# Fitting a minibinder to an acidic helix of a MIP18 family-like protein

The surface covered by this binder is mostly one helix of an actinomycete MIP18 family-like domain-containing protein. Acidic side chains surround a hydrophobic patch, with a short strand and loops alongside. The binder is a helical miniprotein of 63 residues. All structures and binding effects described here come from computation, and none has been observed experimentally.

Target sequence: MTENNPTDNVQRQRPENQTPEREALAFDVLEYMHDVIDPELGINVVDLGLVYDVWVEDRDGEDVAVINMTLTSPACPLTDVIEDQTQAALVGNGIVDKMDLEWVWLPPWGHHMITEDGREQLRALGFAV

Starting binder: RRERIREFFEYQLERLRRRYGPDLPREFYARRILEYYYWKYGDDDPEGFFILSEFVREFLRSQ

In silico complex, binder last:
């Protein structure tokens, strides 16, 4: 297992010294990620605890949203649907020029990552959370 | 430190109200503000999170 080595894990980390403007965009990105819905559950990916981090980078004069995101199951076939929704939510609404969604697996997802709003919705569907 | 936390609370509340208007329950704004603080600081600022929780409780009581 490759510990704490960002280059081996392909997981990029949020820069420590974000400008106030990029930080404000990152808050907007995180807010608009609430429009991205897990199509099996009908619950947004932020409330399911699937969004591990977001930030904004300047790449060749464009604002690029970077999203570190996971899935509850490695067999989940929904990556394309979630990527399409994320594109629409962020680029389609003009929040950023491009998005770069990184599928990450560390730390492993667990039920403790679900928000209280997500737990309420899961309980309404009959899950014990 | 407390002044910084108050500024964060007010900043996020204004952003959220600008987007969603004044009519949503205060609990909606409170939960989202706590979420954003955790996004920014993670587990690295438990004292700041406690202070923010005090502002949140005051906000919820004043409805």
């Amino acid at each position: 297992m490759t510990e704490n080595n960002p280059t081996d894990n392909v997981q990029r980390q949020r820069p420590e010294n974000q400008t106030p403007e990029r930080e404000a965009l990152a808050f907007d990105v995180l807010e608009y990620m609430h429009d991205v819905i897990d199509p099996e559950l009908g619950i947004n990916v932020v409330d399911l605890g699937l969004v591990y981090d977001v930030w904004v980078e300047d790449r060749d004069g464009e604002d690029v949203a970077v999203i570190n995101m996971t899935l509850t199951s490695p067999a989940c076939p929904l990556t394309d649907v979630i990527e399409d929704q994320t594109q629409a939510a962020l680029v389609g609404n003009g929040i950023v020029d491009k998005m770069d969604l990184e599928w990450v697996w560390l730390p492993p997802w667990g039920h403790h990552m679900i928000t209280e709003d997500g737990r309420e919705q899961l309980r309404a569907l009959g899950f014990a959370v | 430190r407390r002044e910084r936390i108050r500024e964060f609370f007010e900043y996020q509340l204004e952003r959220l109200r600008r987007r969603y208007g004044p009519d949503l329950p205060r609990e909606f704004y409170a939960r989202r503000i706590l979420e954003y603080y955790y996004w920014k600081y993670g587990d690295d600022d438990p004292e700041g999170f406690f202070i923010l929780s005090e502002f949140v409780r005051e906000f919820l009581r004043s409805q």

At the outset, binder F8, Y11, Q12, Y36 and W39 gather around target F27, while binder R15, R32 and R19 pair with target D28, E31 and D35, respectively. Mutations are always in the binder, and each variant is built on and compared with the baseline, the best design so far.

## The acidic face of the target helix

Y20→N with R32→H is predicted to be strongly deleterious. In the baseline, Y20 hydrogen-bonds to target E31, and R32 forms a salt bridge with that carboxylate and a hydrogen bond to target H34. The variant cannot be placed reliably, perhaps because the shorter replacements fall short of these partners.

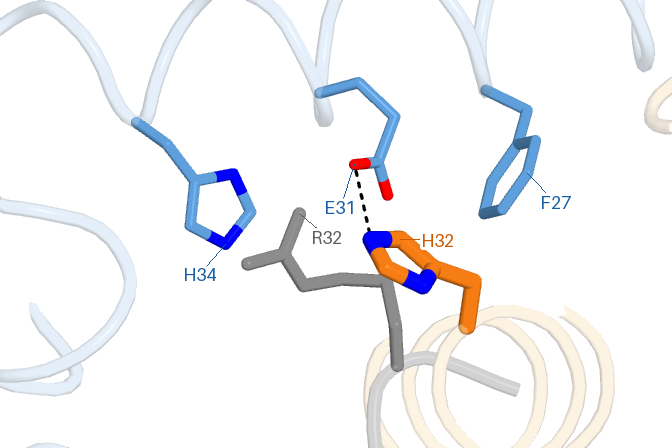
R32→H beside target F27, E31 and H34, with the old side chain gray, the new one orange and target residues blue. Dashes in these pictures mark polar contacts in a single prediction; the discussion ignores those that don't recur across predictions.

The variant carrying R15→V and R19→Y is predicted to bind much more weakly, with no dependable pose. It gives up the arginines that pair with target D28 and D35. Lost charge complementarity is a plausible cause, though the mutations cannot be judged separately.

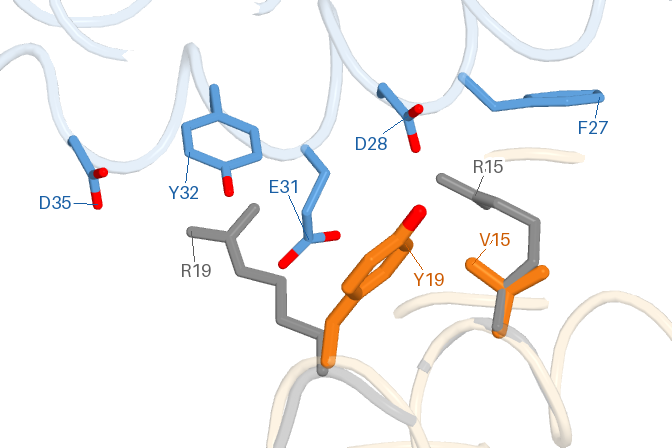
R15→V and R19→Y near target D28, E31, Y32 and D35.

R15→Y alone is predicted to be beneficial and becomes the baseline. The salt bridge to target D28 gives way to ring packing against target A24, L25 and D28. The binder also shifts: its R4, E7 and F8 meet target P20, while its Y11 leaves target F27 and its R31 leaves target D117. The gain may owe as much to this repositioning as to the ring itself.

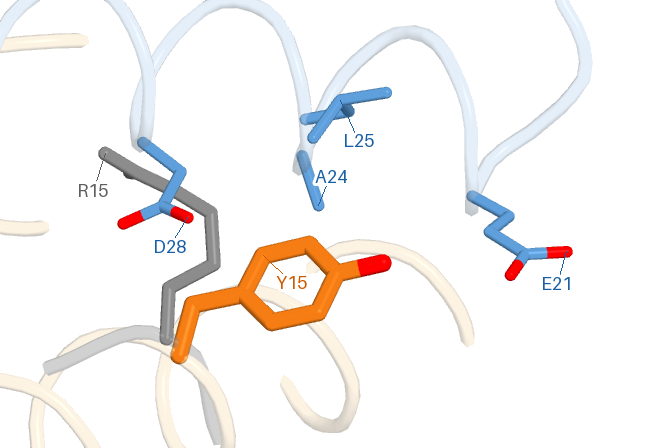
R15→Y among target E21, A24, L25 and D28.

Combining L16→E with R19→H is computed to be highly unfavorable, and no convincing complex emerges. L16 rests against target E31, so a glutamate there probably meets repulsion. Histidine, shorter and mostly uncharged, is also an unlikely substitute in the salt bridge to target D35.

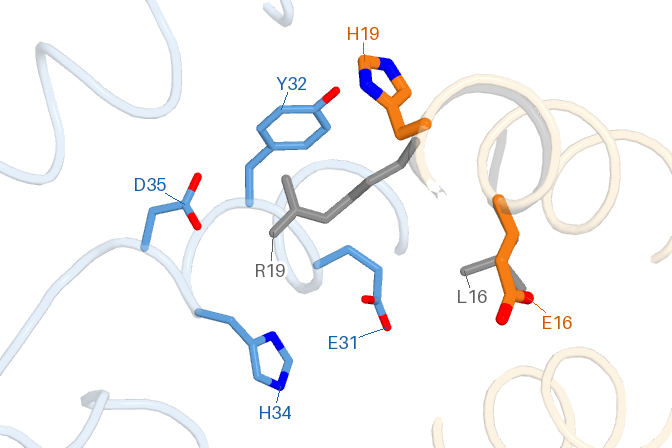
L16→E and R19→H near target E31, Y32, H34 and D35.

With R19→L and K40→W, the binder is predicted to bind far more weakly, and its placement becomes uncertain. Leucine cannot pair with target D35. K40 lies against target R14 and F27 and hydrogen-bonds to the backbone of target V54, an arrangement that a bulky indole may not reproduce.

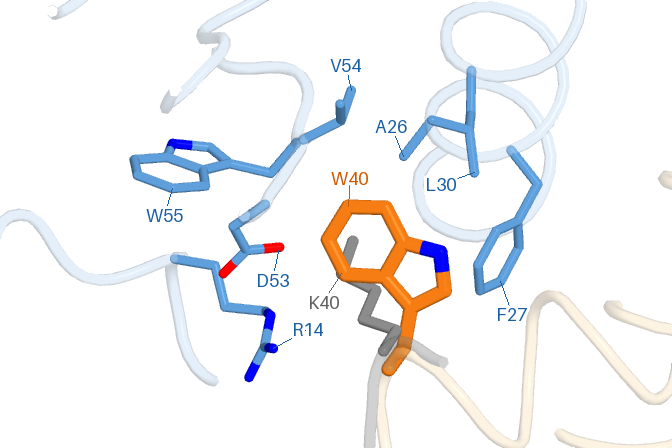
K40→W near target R14, F27, D53 and V54.

L16→F plus R32→V is predicted to be severely deleterious. Both original residues touch target E31, R32 through a salt bridge that valine cannot make. Without a trustworthy pose, it is unclear whether the larger phenylalanine adds crowding.

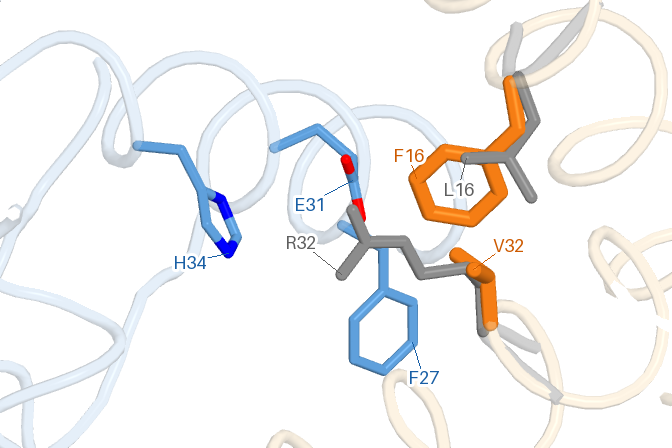
L16→F and R32→V beside target F27, E31 and H34.

## The neighboring strand and the helix flanks

K40→R together with R57→E is computed to be favorable, and both are carried forward. R40 retains the lysine's packing and its hydrogen bond to the target V54 backbone. It loses a backbone hydrogen bond to target R14 but adds a salt bridge to target D53, which may offset the nearby positive charge of target R14. Binder W39 also picks up target F27. E57, on the third helix, makes no persistent target contact, just like the arginine it replaces, but an indirect contribution remains possible.

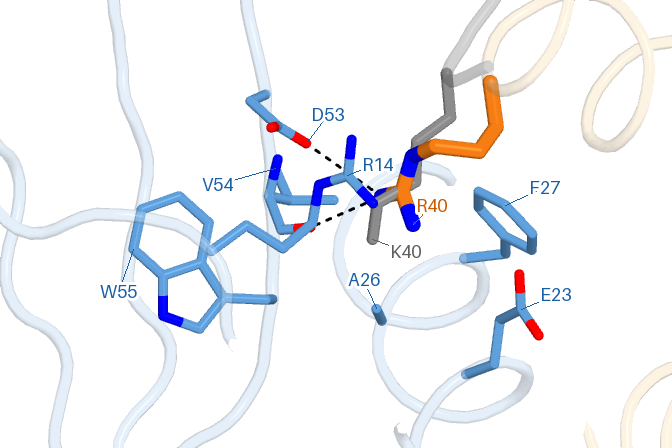
K40→R among target R14, F27, D53 and V54.

The combination Y11→L, L16→H and W39→L is predicted to bind much more weakly and has no reliable pose. In the baseline, Y11 touches target E21, L16 touches target E31, and W39 spreads across target F27, L30, Y52 and D53. Leucine probably cannot span helix and strand as the indole does, though any of the mutations could contribute.

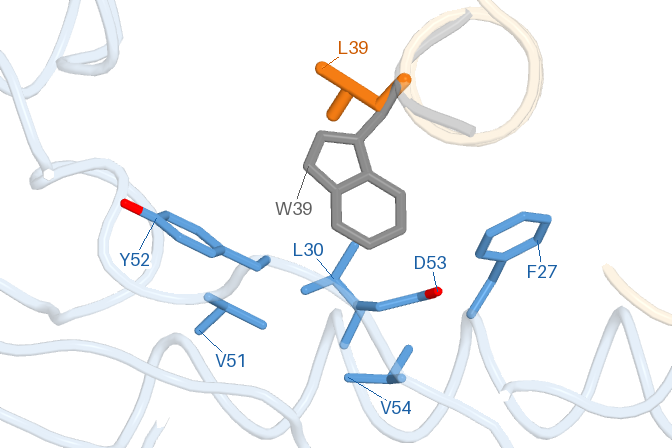
W39→L facing target F27, L30 and V51 through V54.

On its own, R32→A is computed to be strongly unfavorable. Truncation removes the salt bridge to target E31 and leaves the binding mode unresolved. This suggests a need for a long cationic side chain, consistent with the histidine and valine variants.

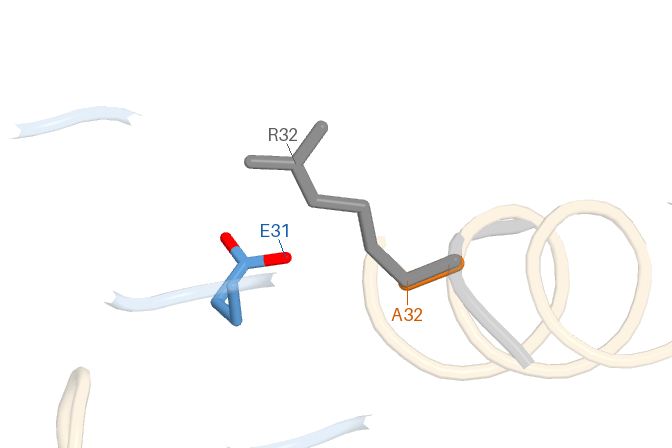
R32→A opposite target E31.

E7→R, F8→S and R19→Y are jointly predicted to be highly deleterious, with no well-defined complex. E7 lies against target P20, and F8 covers target P20, E23, A24 and F27. Serine would leave much of that surface bare, while tyrosine cannot maintain the salt bridges from R19 to target E31 and D35.

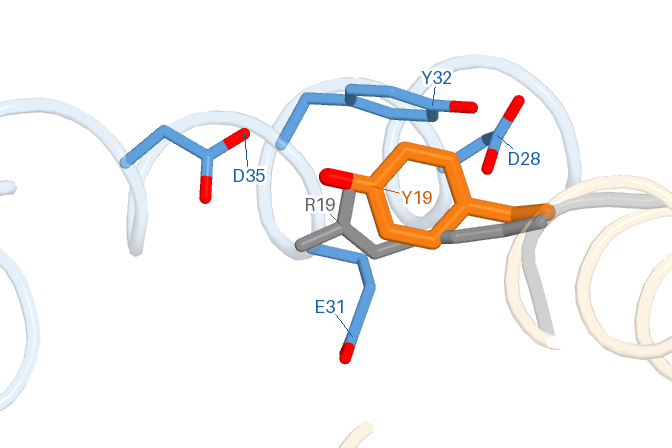
R19→Y near target D28, E31, Y32 and D35.

The single mutant R40→M is predicted to bind far more weakly and cannot be positioned with confidence. Methionine is long and flexible, but it can neither pair with target D53 nor donate a side-chain hydrogen bond to target V54. Packing alone appears insufficient here.

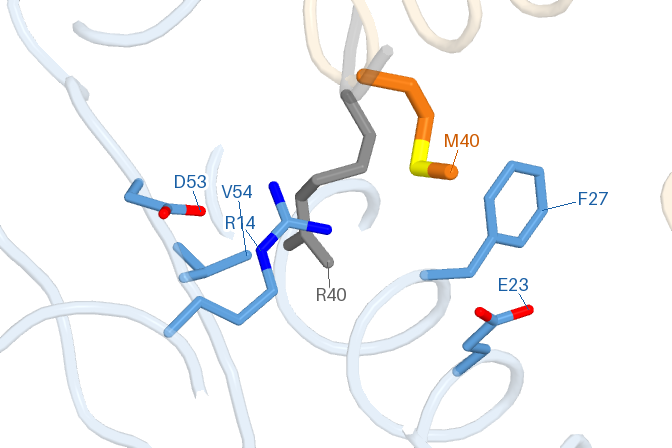
R40→M beside target R14, F27, D53 and V54.

Y11→N is computed to be very unfavorable. The tyrosine lies against target E21, whereas the asparagine touches target A24. Binder L16 gains contact with target F27 as binder F8 loses it, and target E31 loses both its packing with binder Y20 and its hydrogen bond from binder Y36. The ring may help seat the first helix, but these rearrangements do not clearly explain so large a penalty.

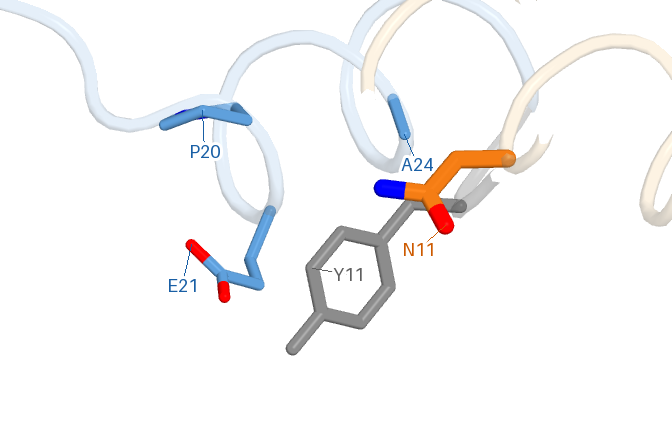
Y11→N near target P20, E21 and A24.

## Around target F27 and E31

Pairing Q12→S with R40→Y is predicted to be strongly deleterious and yields no credible pose. Serine puts a small polar group where Q12 meets target F27, and tyrosine forfeits the salt bridge to target D53. As with methionine, the missing charge at position 40 may matter.

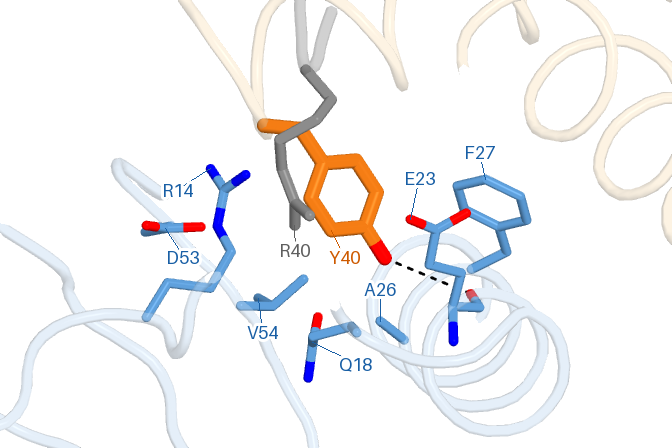
R40→Y near target R14, F27, D53 and V54.

A binder with R19→W and R32→H is predicted to bind much more weakly. The original arginines both pair with target E31, and R19 also reaches target D35. Neither ring is likely to replace those interactions, and the variant's orientation is uncertain.

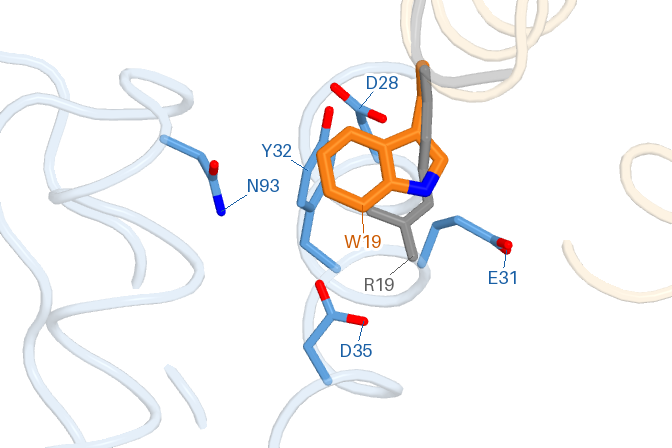
R19→W near target E31, Y32, D35 and N93.

Together, Y20→F, Y36→F and Y41→Q are computed to be highly unfavorable, leaving no dependable model of the complex. Y20 and Y36 hydrogen-bond to target E31, and Y41 to target E23. Phenylalanine preserves the ring without its hydroxyl, so lost hydrogen bonding is a reasonable explanation, although position 41 loses its ring too.

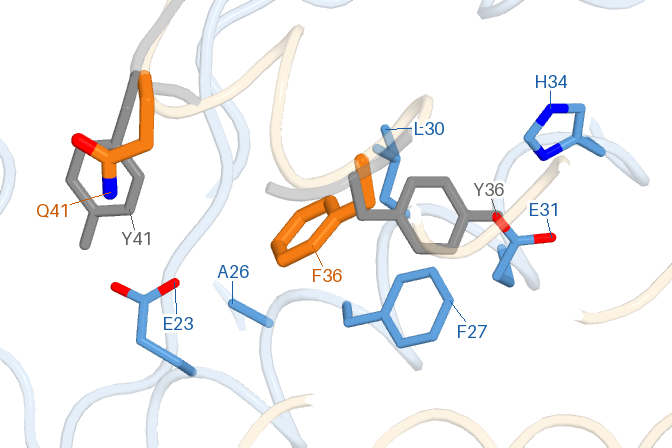
Y36→F and Y41→Q beside target E23, F27, L30 and E31.

The variant with Q12→A, Y38→R and F59→L is predicted to bind much more tightly and becomes the baseline. A12 still touches target F27, while positions 38 and 59 have no lasting target contact before or after. Binder Y11 now reaches target A24, binder L16 meets target F27, and binder R19 hydrogen-bonds to the target E31 backbone. A small, helix-favoring alanine may let the helices settle closer, but its effect is not isolated.

Meanwhile, binder F8 leaves target F27, and target E31 loses its packing with binder Y20 and its hydrogen bond from binder Y36. The same losses accompany Y11→N, so they are unlikely to account for that penalty alone.

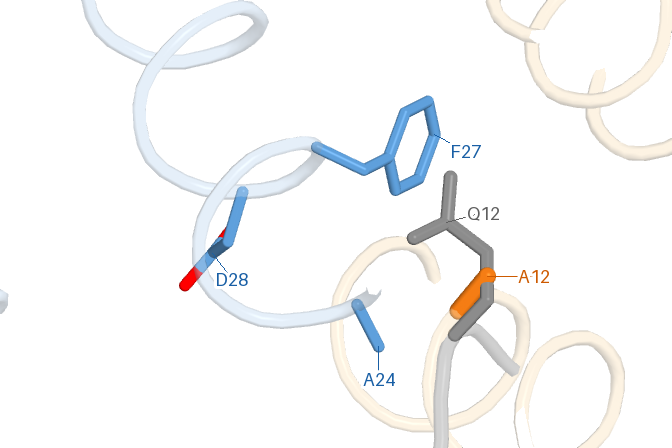
Q12→A facing target A24, F27 and D28.

## The edge from target A24 to D35

R19→Y by itself is predicted to be strongly deleterious. Tyrosine still lies against target E31 and Y32, but the salt bridge to target D35 becomes a hydrogen bond, and the bond to the target E31 backbone disappears. With packing preserved, arginine's charge and hydrogen bonding seem to be what counts, which fits every replacement tried here.

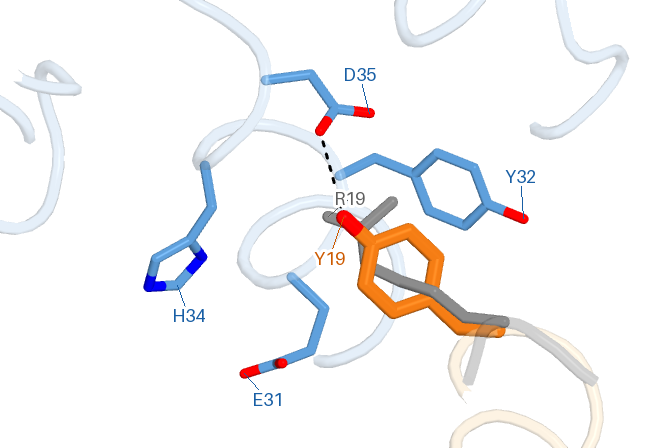
R19→Y beside target E31, Y32, H34 and D35.

The reversion Y15→R is predicted to be neutral, and the baseline keeps its tyrosine. Arginine gives up target A24 and L25 but restores the salt bridge to target D28. These interactions apparently balance in this background, so tyrosine's earlier advantage seems to depend on context.

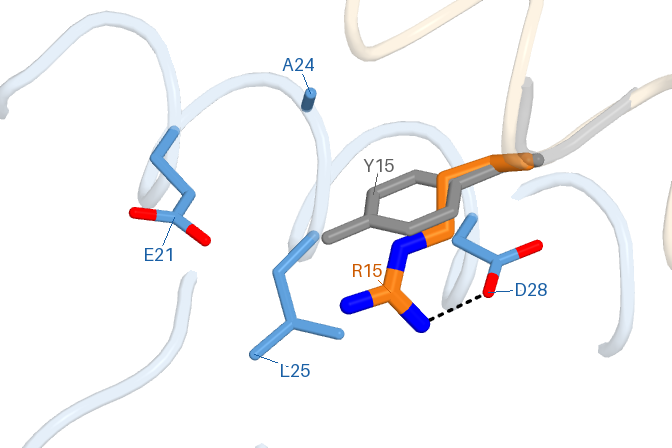
Y15→R among target E21, A24, L25 and D28.

Y11→Q with Y15→F is computed to be unfavorable. Q11 keeps target A24 but loses target E21, and F15 moves off target A24 and L25 to lie against target F27, D28, E31 and Y32. Binder F8 trades target P20 for target F27. Reduced coverage of the start of the target helix may be responsible, through either mutation or both.

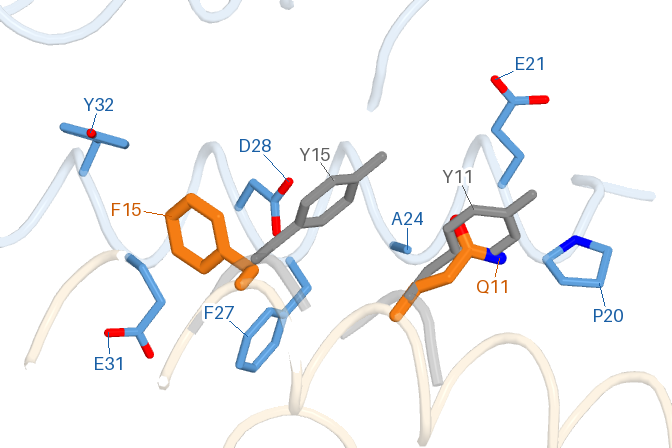
Y11→Q and Y15→F near target E21, A24, F27, D28 and Y32.

## The interface as a whole

The best design carries Q12→A, R15→Y, Y38→R, K40→R, R57→E and F59→L, and is predicted to bind much more tightly than the starting binder.

Final binder: RRERIREFFEYALEYLRRRYGPDLPREFYARRILEYYRWRYGDDDPEGFFILSEFVEELLRSQ

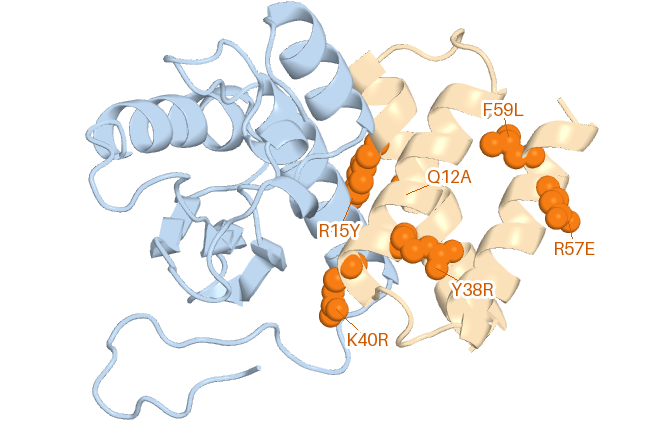
The final complex, with the target pale blue, the binder pale orange and side chains that differ from the start as orange spheres.

The predictions favor a hydrophobic center bordered by arginines. On the binder's first helix, F8, Y11 and Y15 cover the beginning of the target helix, while A12 and L16 meet target F27. On the second, I33 and Y36 also contact target F27, and W39 spans target L30 and the adjoining strand. Binder Y20 hydrogen-bonds to target E31, and binder Y36 and Y41 to target E23.

Single mutations give the clearest support to tyrosine at binder position 11 and arginine at 19, 32 and 40. R19 pairs with target D35 and R32 with target E31. R40 touches only target R14 in the final model, so its earlier salt bridge may not be the whole explanation. Position 15 accepts tyrosine or arginine, while the case for a small residue at 12 and a large aromatic at 39 rests on combined mutations. The predictions disfavor shrinking the contacting aromatics, stripping tyrosine hydroxyls from beside the target's glutamates and, most consistently, replacing binder R19, R32 or R40 with uncharged side chains.